# Reading a helical binder against the response regulator DivK

The target is the polar-differentiation response regulator DivK from Candidatus Lokiarchaeota archaeon.

Target sequence: MEKKVVVIEDDPKNMKLFKAIIQSIQDVKIYGETRGDRGLILIKKVKPDLIILDIRLPKLDGIEICKQLRRLEDFRETPILAVTAFAMKGDKERILKAGFDEYISKPIKVSEFKKKVRYHLKV

Starting binder sequence: SKDAEEVEEIIDGLLNLLKDALEAETDKDKRKIVRKAMKLVARFRGMGLEPRFERISRKRIRKILRDLKEELPDYGFDYYFGDILNESDDDN

Predicted complex (target, then binder):
């Protein structure tokens, strides 16, 4: 059964890398947006099995997107992974308190990123 | 299986080369990426994989090689990897 992943990332190089890593996993379809506001619309339309959000996004940031999704019944249990350059102790706690299931720091490591995606997709 | 693990290592290696290619600025660094890709594909070609598993694995590798070619135009990908790049995604 095909799993669906939505990635919201405004940096085109990061988006290309994330897509390539996720597409290397069989039976996964990936959807992408570059802005937080468009990303939220895409997430609601696709109803993905996994959401990957950069924290800093144009228009609507990733923490606010996560909070809005967690108020919606359809997304209460959907895995949401934060991707961020912030690695300080307080940042991780704030991100998890917002409702993210996991935190991935930039620059990403390919094997670690792939492993976390597979874990949350249960593949 | 050991073959599946080896293929995953090759794929992760090629994905790390794509990460490098996205940031590469000099001709020297770009050529180094191509040489490393040649080594990884040579490892794949030398595995003697069961034919169906080989075809599935080759399709996965082809997708990453296409991404690498996009980032490293004019660095010989058609010459070095044309046997893989020029196959359709529908090959059995």
């Amino acid at each position: 059964m095909e799993k669906k992943v939505v990635v919201i990332e405004d940096d085109p190089k990061n988006m290309k890398l994330f897509k390539a890593i996720i597409q290397s996993i069989q039976d996964v379809k990936i959807y992408g947006e570059t802005r937080g506001d468009r990303g939220l619309i895409l997430i609601k339309k696709v109803k993905p099995d996994l959401i990957i959000l950069d924290i800093r996004l144009p228009k609507l940031d990733g923490i606010e997107i996560c909070k809005q999704l967690r108020r919606l019944e359809d997304f209460r249990e959907t895995p949401i992974l934060a991707v961020t350059a912030f690695a300080m102790k307080g940042d991780k706690e704030r991100i998890l308190k917002a409702g993210f299931d996991e935190y991935i720091s930039k620059p990403i490591k390919v094997s670690e990123f792939k492993k976390k995606v597979r874990y949350h997709l249960k593949v | 299986s050991k073959d599946a693990e080896e293929v995953e290592e090759i794929i992760d290696g090629l994905l790390n080369l794509l990460k490098d290619a996205l940031e590469a600025e000099t001709d020297k660094d770009k050529r180094k990426i191509v040489r490393k890709a040649m080594k990884l594909v040579a490892r794949f070609r030398g595995m003697g994989l069961e034919p169906r598993f080989e075809r599935i694995s080759r399709k996965r590798i082809r997708k990453i090689l296409r991404d690498l070619k996009e980032e490293l135009p004019d660095y010989g990908f058609d010459y070095y990897f044309g046997d893989i790049l020029n196959e359709s995604d529908d090959d059995n």

Every structure and every binding effect described here is computed by a model; none is measured in the laboratory.

## Binder helices 1 and 3 beside target Lys16 and Lys114

Step 1. The starting design is the first running best. What happens with p.Asp67Ala, a substitution on binder helix 3?

Prediction: the modelled interaction stays about as strong, and the running best is kept. Binder Asp67 rests against target Lys16, while Ala67 makes no lasting contact. Binder Arg60 also loses its contact with target Gln26. Lys16 still has salt bridges to binder Glu70 and Glu71, which may be why the loss costs so little.

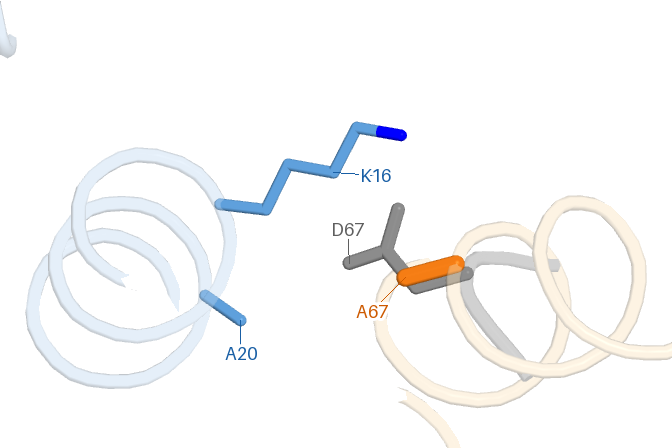
Close-up of p.Asp67Ala, with the old side chain in gray, the new one in orange and target residues Lys16 and Ala20 in blue. Dashes in these pictures mark polar contacts in a single prediction; some don't hold up in repeat predictions, and the text doesn't count them.

Step 2. What does p.Glu8Asn + p.Ile56Leu do, with one substitution on binder helix 1 and the other on helix 3?

Prediction: the modelled interaction gets far weaker, so the pair is dropped. Binder Glu8 forms a salt bridge with target Lys114; Asn8 has no charge to keep it and makes no lasting contact. Ile56 only grazes target Gln26, and Leu56 loses even that. The binder also shifts its pose, and Leu22 comes away from target Leu17. The lost charge at position 8 is a likely cause, but the two substitutions are not separated.

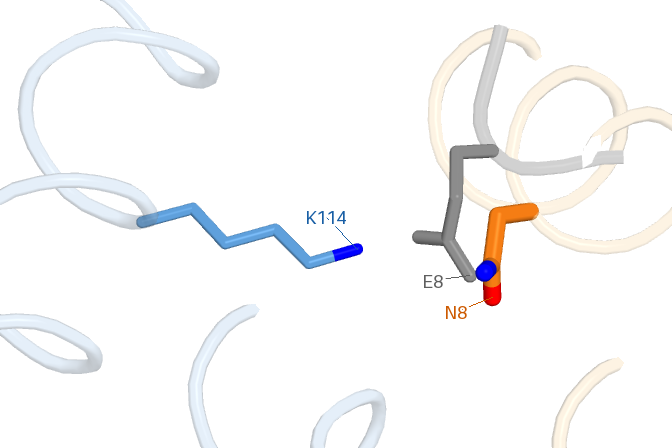
Close-up of p.Glu8Asn, with target residue Lys114 drawn.

Step 3. Can binder helix 1 take a much larger side chain at position 11, p.Ile11Trp?

Prediction: much weaker, and the running best stays as it is. Binder Ile11 lightly touches target Ser24 and Lys114. With Trp11 the model finds no placement it can trust, so its contacts cannot be read. The bulk of tryptophan may be too much for this spot.

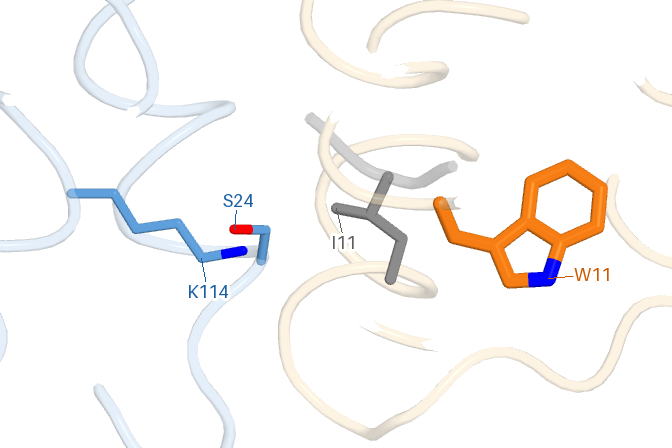
Close-up of p.Ile11Trp, laid onto the pose of the earlier design, with target residues Ser24 and Lys114 drawn.

## Binder helix 3 at target Lys16, and the surface beyond

Step 4. What follows from p.Glu50Asp + p.Asp67Asn, the first in a binder loop and the second on helix 3?

Prediction: the modelled interaction gets stronger, and both substitutions are carried forward. Binder position 50 touches nothing on the target before or after. Asn67 keeps the contact that Asp67 has with target Lys16. The contacts therefore do not explain the gain, and it cannot be assigned to either substitution.

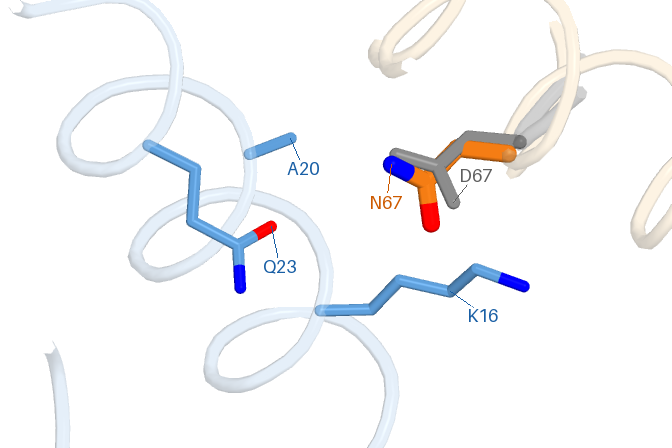
Close-up of p.Asp67Asn, with target residues Lys16, Ala20 and Gln23 drawn.

Step 5. Does p.Tyr79Lys, on binder helix 4, change anything?

Prediction: yes, the modelled interaction gets stronger, and Lys79 joins the running best. Neither Tyr79 nor Lys79 contacts the target. An aromatic side chain gives way to a positively charged one, but nothing in the contacts shows why that helps.

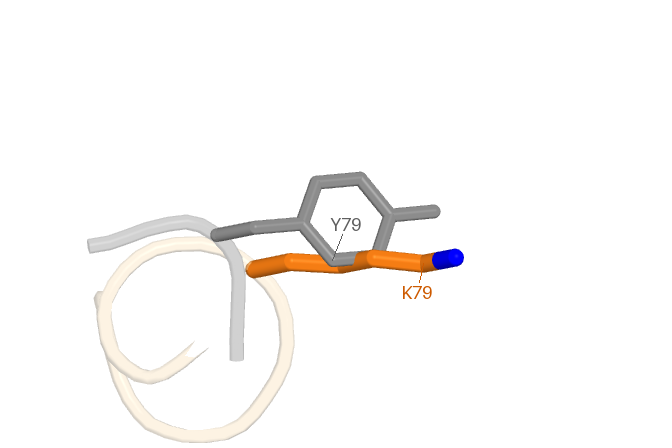
Close-up of p.Tyr79Lys; no target residue is close enough to be drawn.

Step 6. How does the running best respond to p.Asp12Glu + p.Glu70Phe, on binder helices 1 and 3?

Prediction: it responds badly, with a far weaker modelled interaction, and neither substitution is kept. Asp12 holds target Lys114 in a salt bridge; Glu12, though still negative, rests against target Ser111 instead. Glu70 has a salt bridge with target Lys16, which uncharged Phe70 merely brushes. Binder Asn67 loses its contact with Lys16 too. Losing two salt bridges at once probably accounts for much of the drop, in shares that remain unknown.

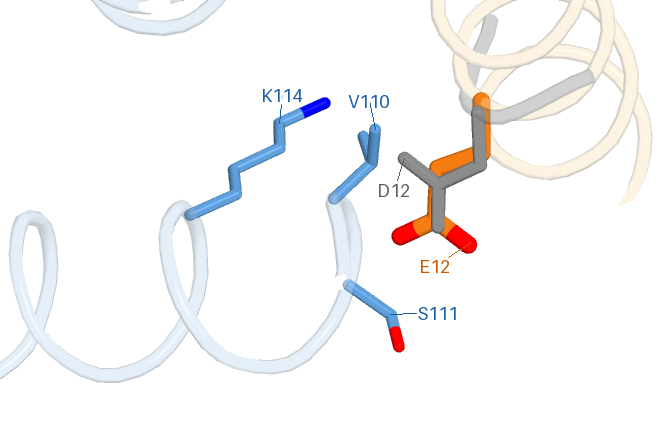
Close-up of p.Asp12Glu, with target residues Val110, Ser111 and Lys114 drawn.

Step 7. What does a positive charge on binder helix 2 do, p.Met38Arg?

Prediction: the modelled interaction is essentially unchanged, and Met38 stays in the running best. Neither side chain reaches the target, which fits the flat result.

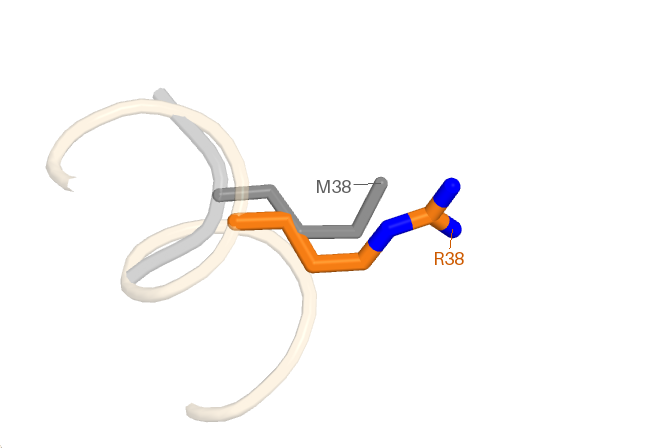
Close-up of p.Met38Arg; no target residue is close enough to be drawn.

## Binder helix 1 along target Leu17 and Ile108

Step 8. What comes of p.Lys19Gln + p.Ser57Asn, on binder helices 1 and 3?

Prediction: a stronger modelled interaction, so both substitutions enter the running best. Gln19 keeps what Lys19 has: contact with target Leu17 and a side-chain hydrogen bond to the backbone of target Ile108. Position 57 touches nothing in either version. Removing a positive charge near a lysine-rich target surface may help, but the pair is tested only together.

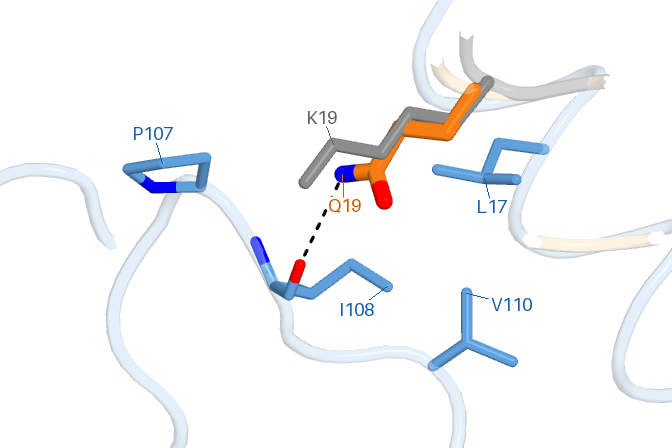
Close-up of p.Lys19Gln, with target residues Leu17, Pro107, Ile108 and Val110 drawn.

Step 9. What if that same binder position becomes large and aromatic, p.Gln19Trp?

Prediction: the modelled interaction gets weaker, and Gln19 remains. Trp19 still rests on target Leu17, but the hydrogen bond to the Ile108 backbone is gone, and binder Leu22 loses its own contact with Leu17. Elsewhere, binder Asp12 gains contact with target Val110, and Glu23 gains a salt bridge with target Lys13. These gains apparently do not make up for the losses.

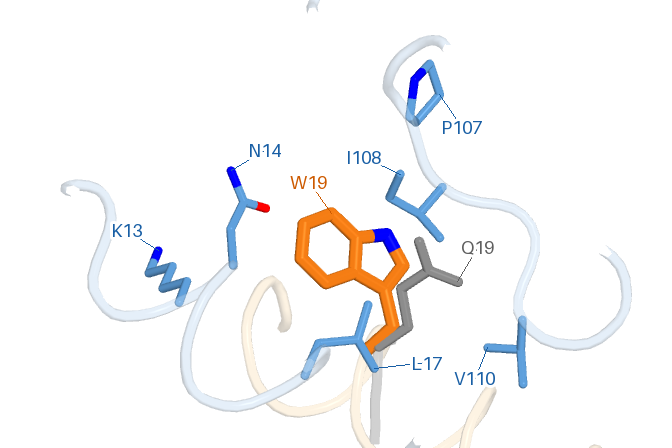
Close-up of p.Gln19Trp, with target residues Lys13, Asn14, Leu17, Pro107, Ile108 and Val110 drawn.

Step 10. Does p.Ile11Leu + p.Leu18Phe, both on binder helix 1, shift the balance?

Prediction: hardly at all; the modelled interaction is about as strong, and the running best stands. Leu11 still grazes target Lys114. Phe18 reaches target Lys16, Leu17 and Ala20, where Leu18 only brushes Ala20. Binder Leu22 gains contact with Lys16, and Glu23 a salt bridge with target Lys13. Against that, Asn67 loses Lys16, Glu70 loses its salt bridge there, and Glu71 fits less closely against it. Gains and losses may simply cancel.

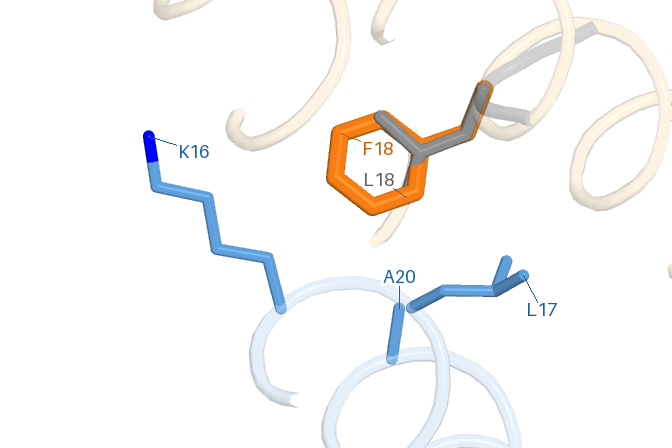
Close-up of p.Leu18Phe, with target residues Lys16, Leu17 and Ala20 drawn.

## The Lys114 end and the nonpolar centre

Step 11. What does p.Glu8Gln do, when the side chain keeps its size but not its charge?

Prediction: this single substitution makes the modelled interaction far weaker, and Glu8 stays. The salt bridge with target Lys114 is reduced to a light touch. Because glutamine is so close to glutamate in size, the missing negative charge is the likeliest reason.

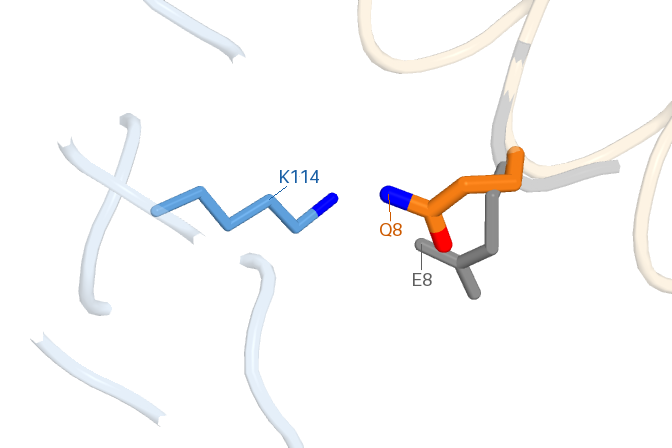
Close-up of p.Glu8Gln, with target residue Lys114 drawn.

Step 12. And p.Glu8Ser + p.Arg60Leu, on binder helices 1 and 3?

Prediction: the modelled interaction gets weaker, and the pair is not adopted. Ser8 makes no lasting contact, so the salt bridge with target Lys114 is lost. Arg60 gives up a side-chain hydrogen bond to the backbone of target Ser24 and its contact with target Gln26; Leu60 only rests on Ser24. Leu60 also removes a positive charge sitting close to Lys114, yet this brings no net benefit. Binder Glu71 loses some contact with target Lys16. An uncharged residue at position 8 again seems a poor match for Lys114, but the share due to Arg60 is unclear.

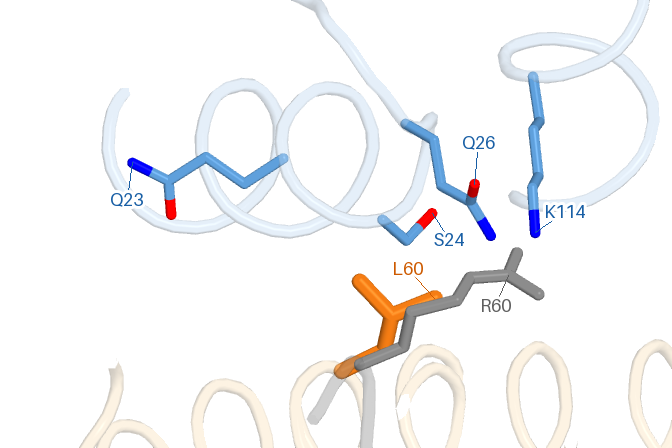
Close-up of p.Arg60Leu, with target residues Gln23, Ser24, Gln26 and Lys114 drawn.

Step 13. How does p.Leu15His + p.Glu70Gln fare, on the same two binder helices?

Prediction: far weaker, so the running best is unchanged. On paper the contacts look rich. His15 still touches target Ala20, Ile21 and Val110, as Leu15 does, and adds a hydrogen bond to the Ala20 backbone. Binder Asp12 gains contact with Val110. Gln70, however, has only a hydrogen bond to target Lys16 in place of a salt bridge. A polar ring among nonpolar neighbours and a lost charge are both plausible causes, and they are not separated.

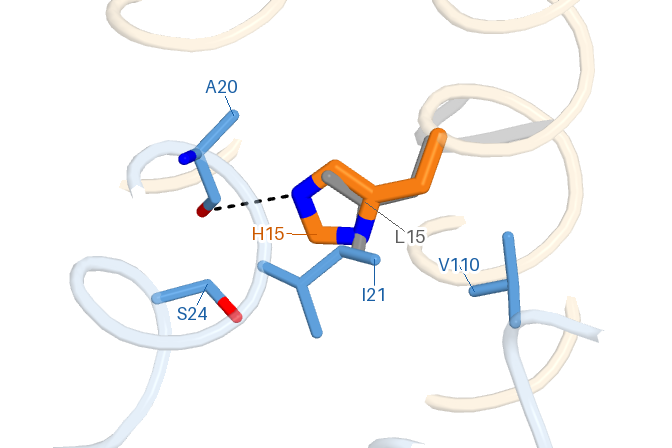
Close-up of p.Leu15His, with target residues Ala20, Ile21, Ser24 and Val110 drawn.

Step 14. What about p.Leu22Asp + p.Glu70Trp?

Prediction: the modelled interaction becomes much weaker, and both residues stay as they were. Asp22 gains a salt bridge with target Lys16 and still touches target Lys13, but loses the backbone hydrogen bond to Lys13 and the contact with target Leu17. Trp70 has no lasting contact, so the salt bridge from Glu70 to Lys16 disappears. Binder Asp12 gains contacts with target Val110 and Ser111. Exchanging a nonpolar side chain for a charged one beside Leu17 may be costly, though position 70 changes too.

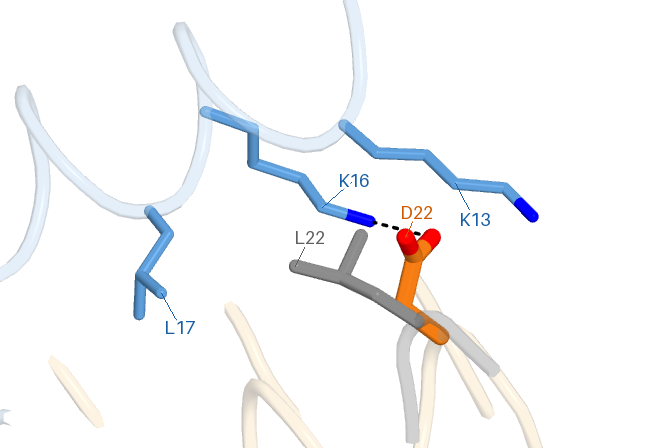
Close-up of p.Leu22Asp, with target residues Lys13, Lys16 and Leu17 drawn.

## Positions 67, 19 and their neighbours

Step 15. What if binder position 67 returns to aspartate, p.Asn67Asp?

Prediction: no real change in the modelled interaction, and Asn67 is retained. Both side chains rest against target Lys16. The charge at this position seems to matter little while Glu70 and Glu71 are in place.

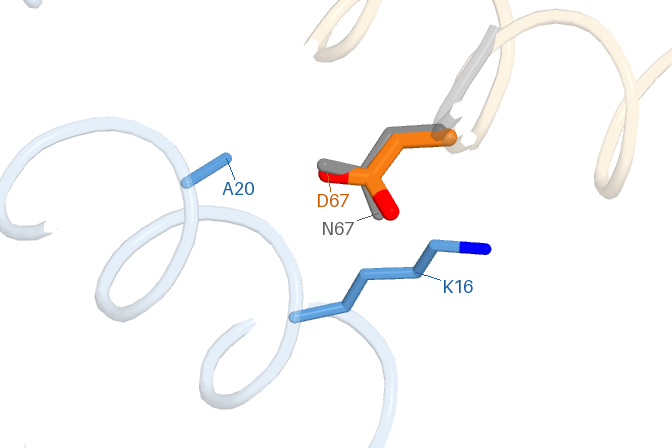
Close-up of p.Asn67Asp, with target residues Lys16 and Ala20 drawn.

Step 16. Does the outcome differ when a nonpolar residue is added on helix 1, p.Gln19Ile + p.Asn67Asp?

Prediction: it does, and the modelled interaction gets far weaker, so the running best holds. Ile19 touches target Leu17 and Val110 but has no side-chain hydrogen bond to offer the Ile108 backbone. Binder Leu22 also loses Leu17. Asp67 adds a backbone hydrogen bond to target Lys16. Since p.Asn67Asp alone is neutral, suspicion falls on Ile19, unless the two interact.

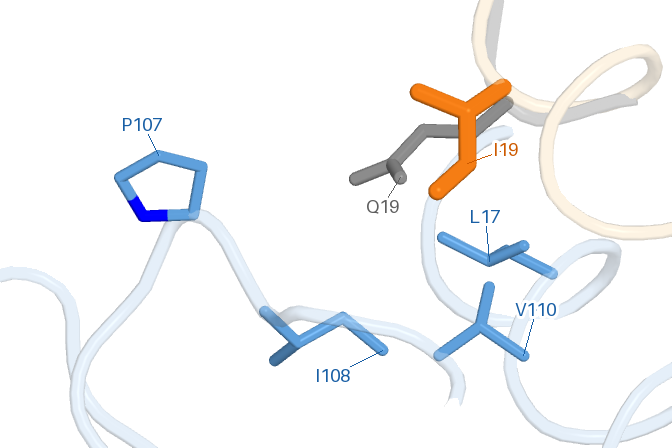
Close-up of p.Gln19Ile, with target residues Leu17, Pro107, Ile108 and Val110 drawn.

Step 17. What does p.Glu8Pro + p.Ile56Glu bring?

Prediction: a weaker modelled interaction, and neither substitution is kept. Pro8 has no charge for target Lys114 and makes no lasting contact. Glu56 loses the slight touch on target Gln26. Binder Arg60 gains contact with target Ser24 and no longer sits close to Lys114. The lost salt bridge is the likelier cause, though position 56 cannot be excluded.

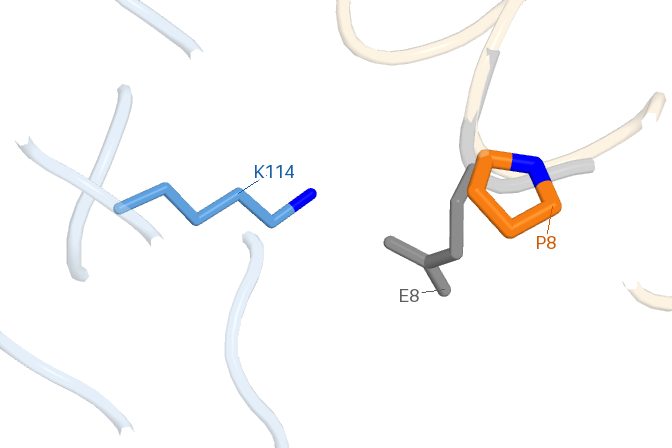
Close-up of p.Glu8Pro, with target residue Lys114 drawn.

Step 18. Can binder helix 1 carry two new positive charges, p.Leu15Arg + p.Gln19Arg?

Prediction: the modelled interaction gets far weaker, and the running best stays. The model offers no trustworthy placement, so no new contacts can be described. Leu15 normally meets target Ala20, Ile21 and Val110. Adding positive charge opposite a target surface rich in lysine probably causes repulsion.

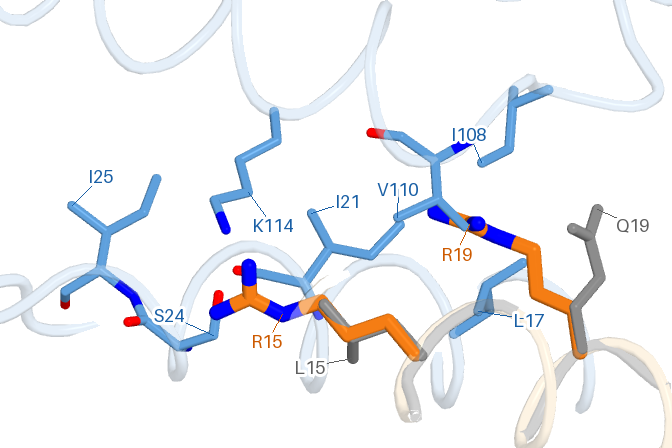
Close-up of p.Leu15Arg + p.Gln19Arg, laid onto the pose of the earlier design, with target residues Leu17, Ile21, Ser24, Ile25, Ile108, Val110 and Lys114 drawn.

Step 19. What happens with p.Glu23Asp + p.Glu71Trp, on binder helices 1 and 3?

Prediction: the modelled interaction weakens, and the pair is set aside. Asp23 touches target Lys13 as lightly as Glu23 does. Trp71 rests on target Lys13 and Lys16, but the salt bridge from Glu71 to Lys16 is gone. Broader contact seems a poor substitute for a negative charge here, with the caveat that both positions change.

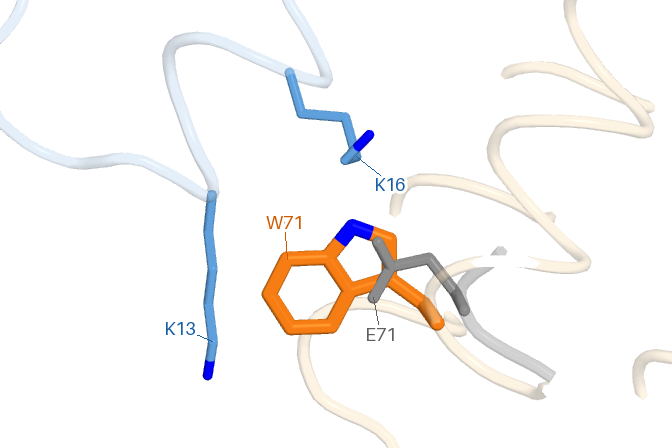
Close-up of p.Glu71Trp, with target residues Lys13 and Lys16 drawn.

## The final design and what this target wants

The last running best is the overall best. It carries p.Lys19Gln, p.Glu50Asp, p.Ser57Asn, p.Asp67Asn and p.Tyr79Lys, and its modelled interaction is far stronger than that of the starting design.

Final binder sequence: SKDAEEVEEIIDGLLNLLQDALEAETDKDKRKIVRKAMKLVARFRGMGLDPRFERINRKRIRKILRNLKEELPDYGFDKYFGDILNESDDDN

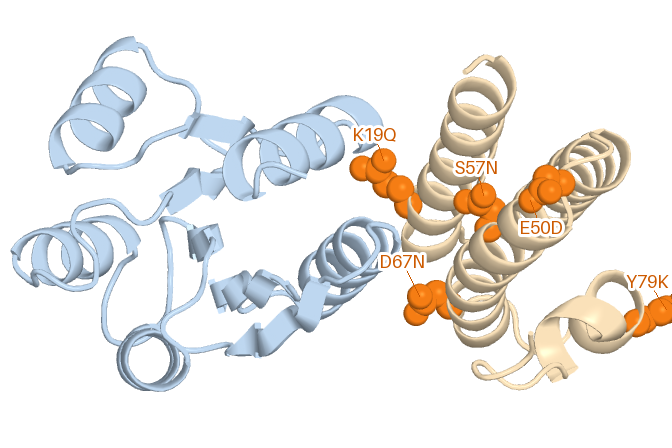
The whole final complex, with the target in pale blue, the binder in pale orange and the side chains that differ from the start as orange spheres.

The predictions favor negative charge facing the target's lysines. Glutamate at binder position 8, opposite Lys114, has the clearest support: every uncharged replacement tried there weakens the modelled interaction, and glutamine does so on its own. Asp12, Glu70 and Glu71 appear to play similar parts at Lys114 and Lys16, but they are tested only in pairs. Position 67 is tolerant, since aspartate, asparagine and alanine differ little in the single substitutions.

Between these charges, the predictions favor leucine at binder positions 15 and 22, against the target's Ala20, Ile21 and Val110 and its Leu17. The polar or charged replacements there all do badly, though always alongside a second substitution. Position 19 seems to want a polar, uncharged side chain that can hydrogen-bond to the Ile108 backbone: tryptophan alone weakens the modelled interaction, and isoleucine and arginine fare worse still in pairs.

What to avoid, on these predictions, is losing the charge at position 8, adding positive charge to the middle of helix 1, or placing tryptophan at position 11. Contact alone is a poor guide, because several weaker variants gain contacts. Some gains, such as p.Tyr79Lys, arise away from the interface and remain unexplained.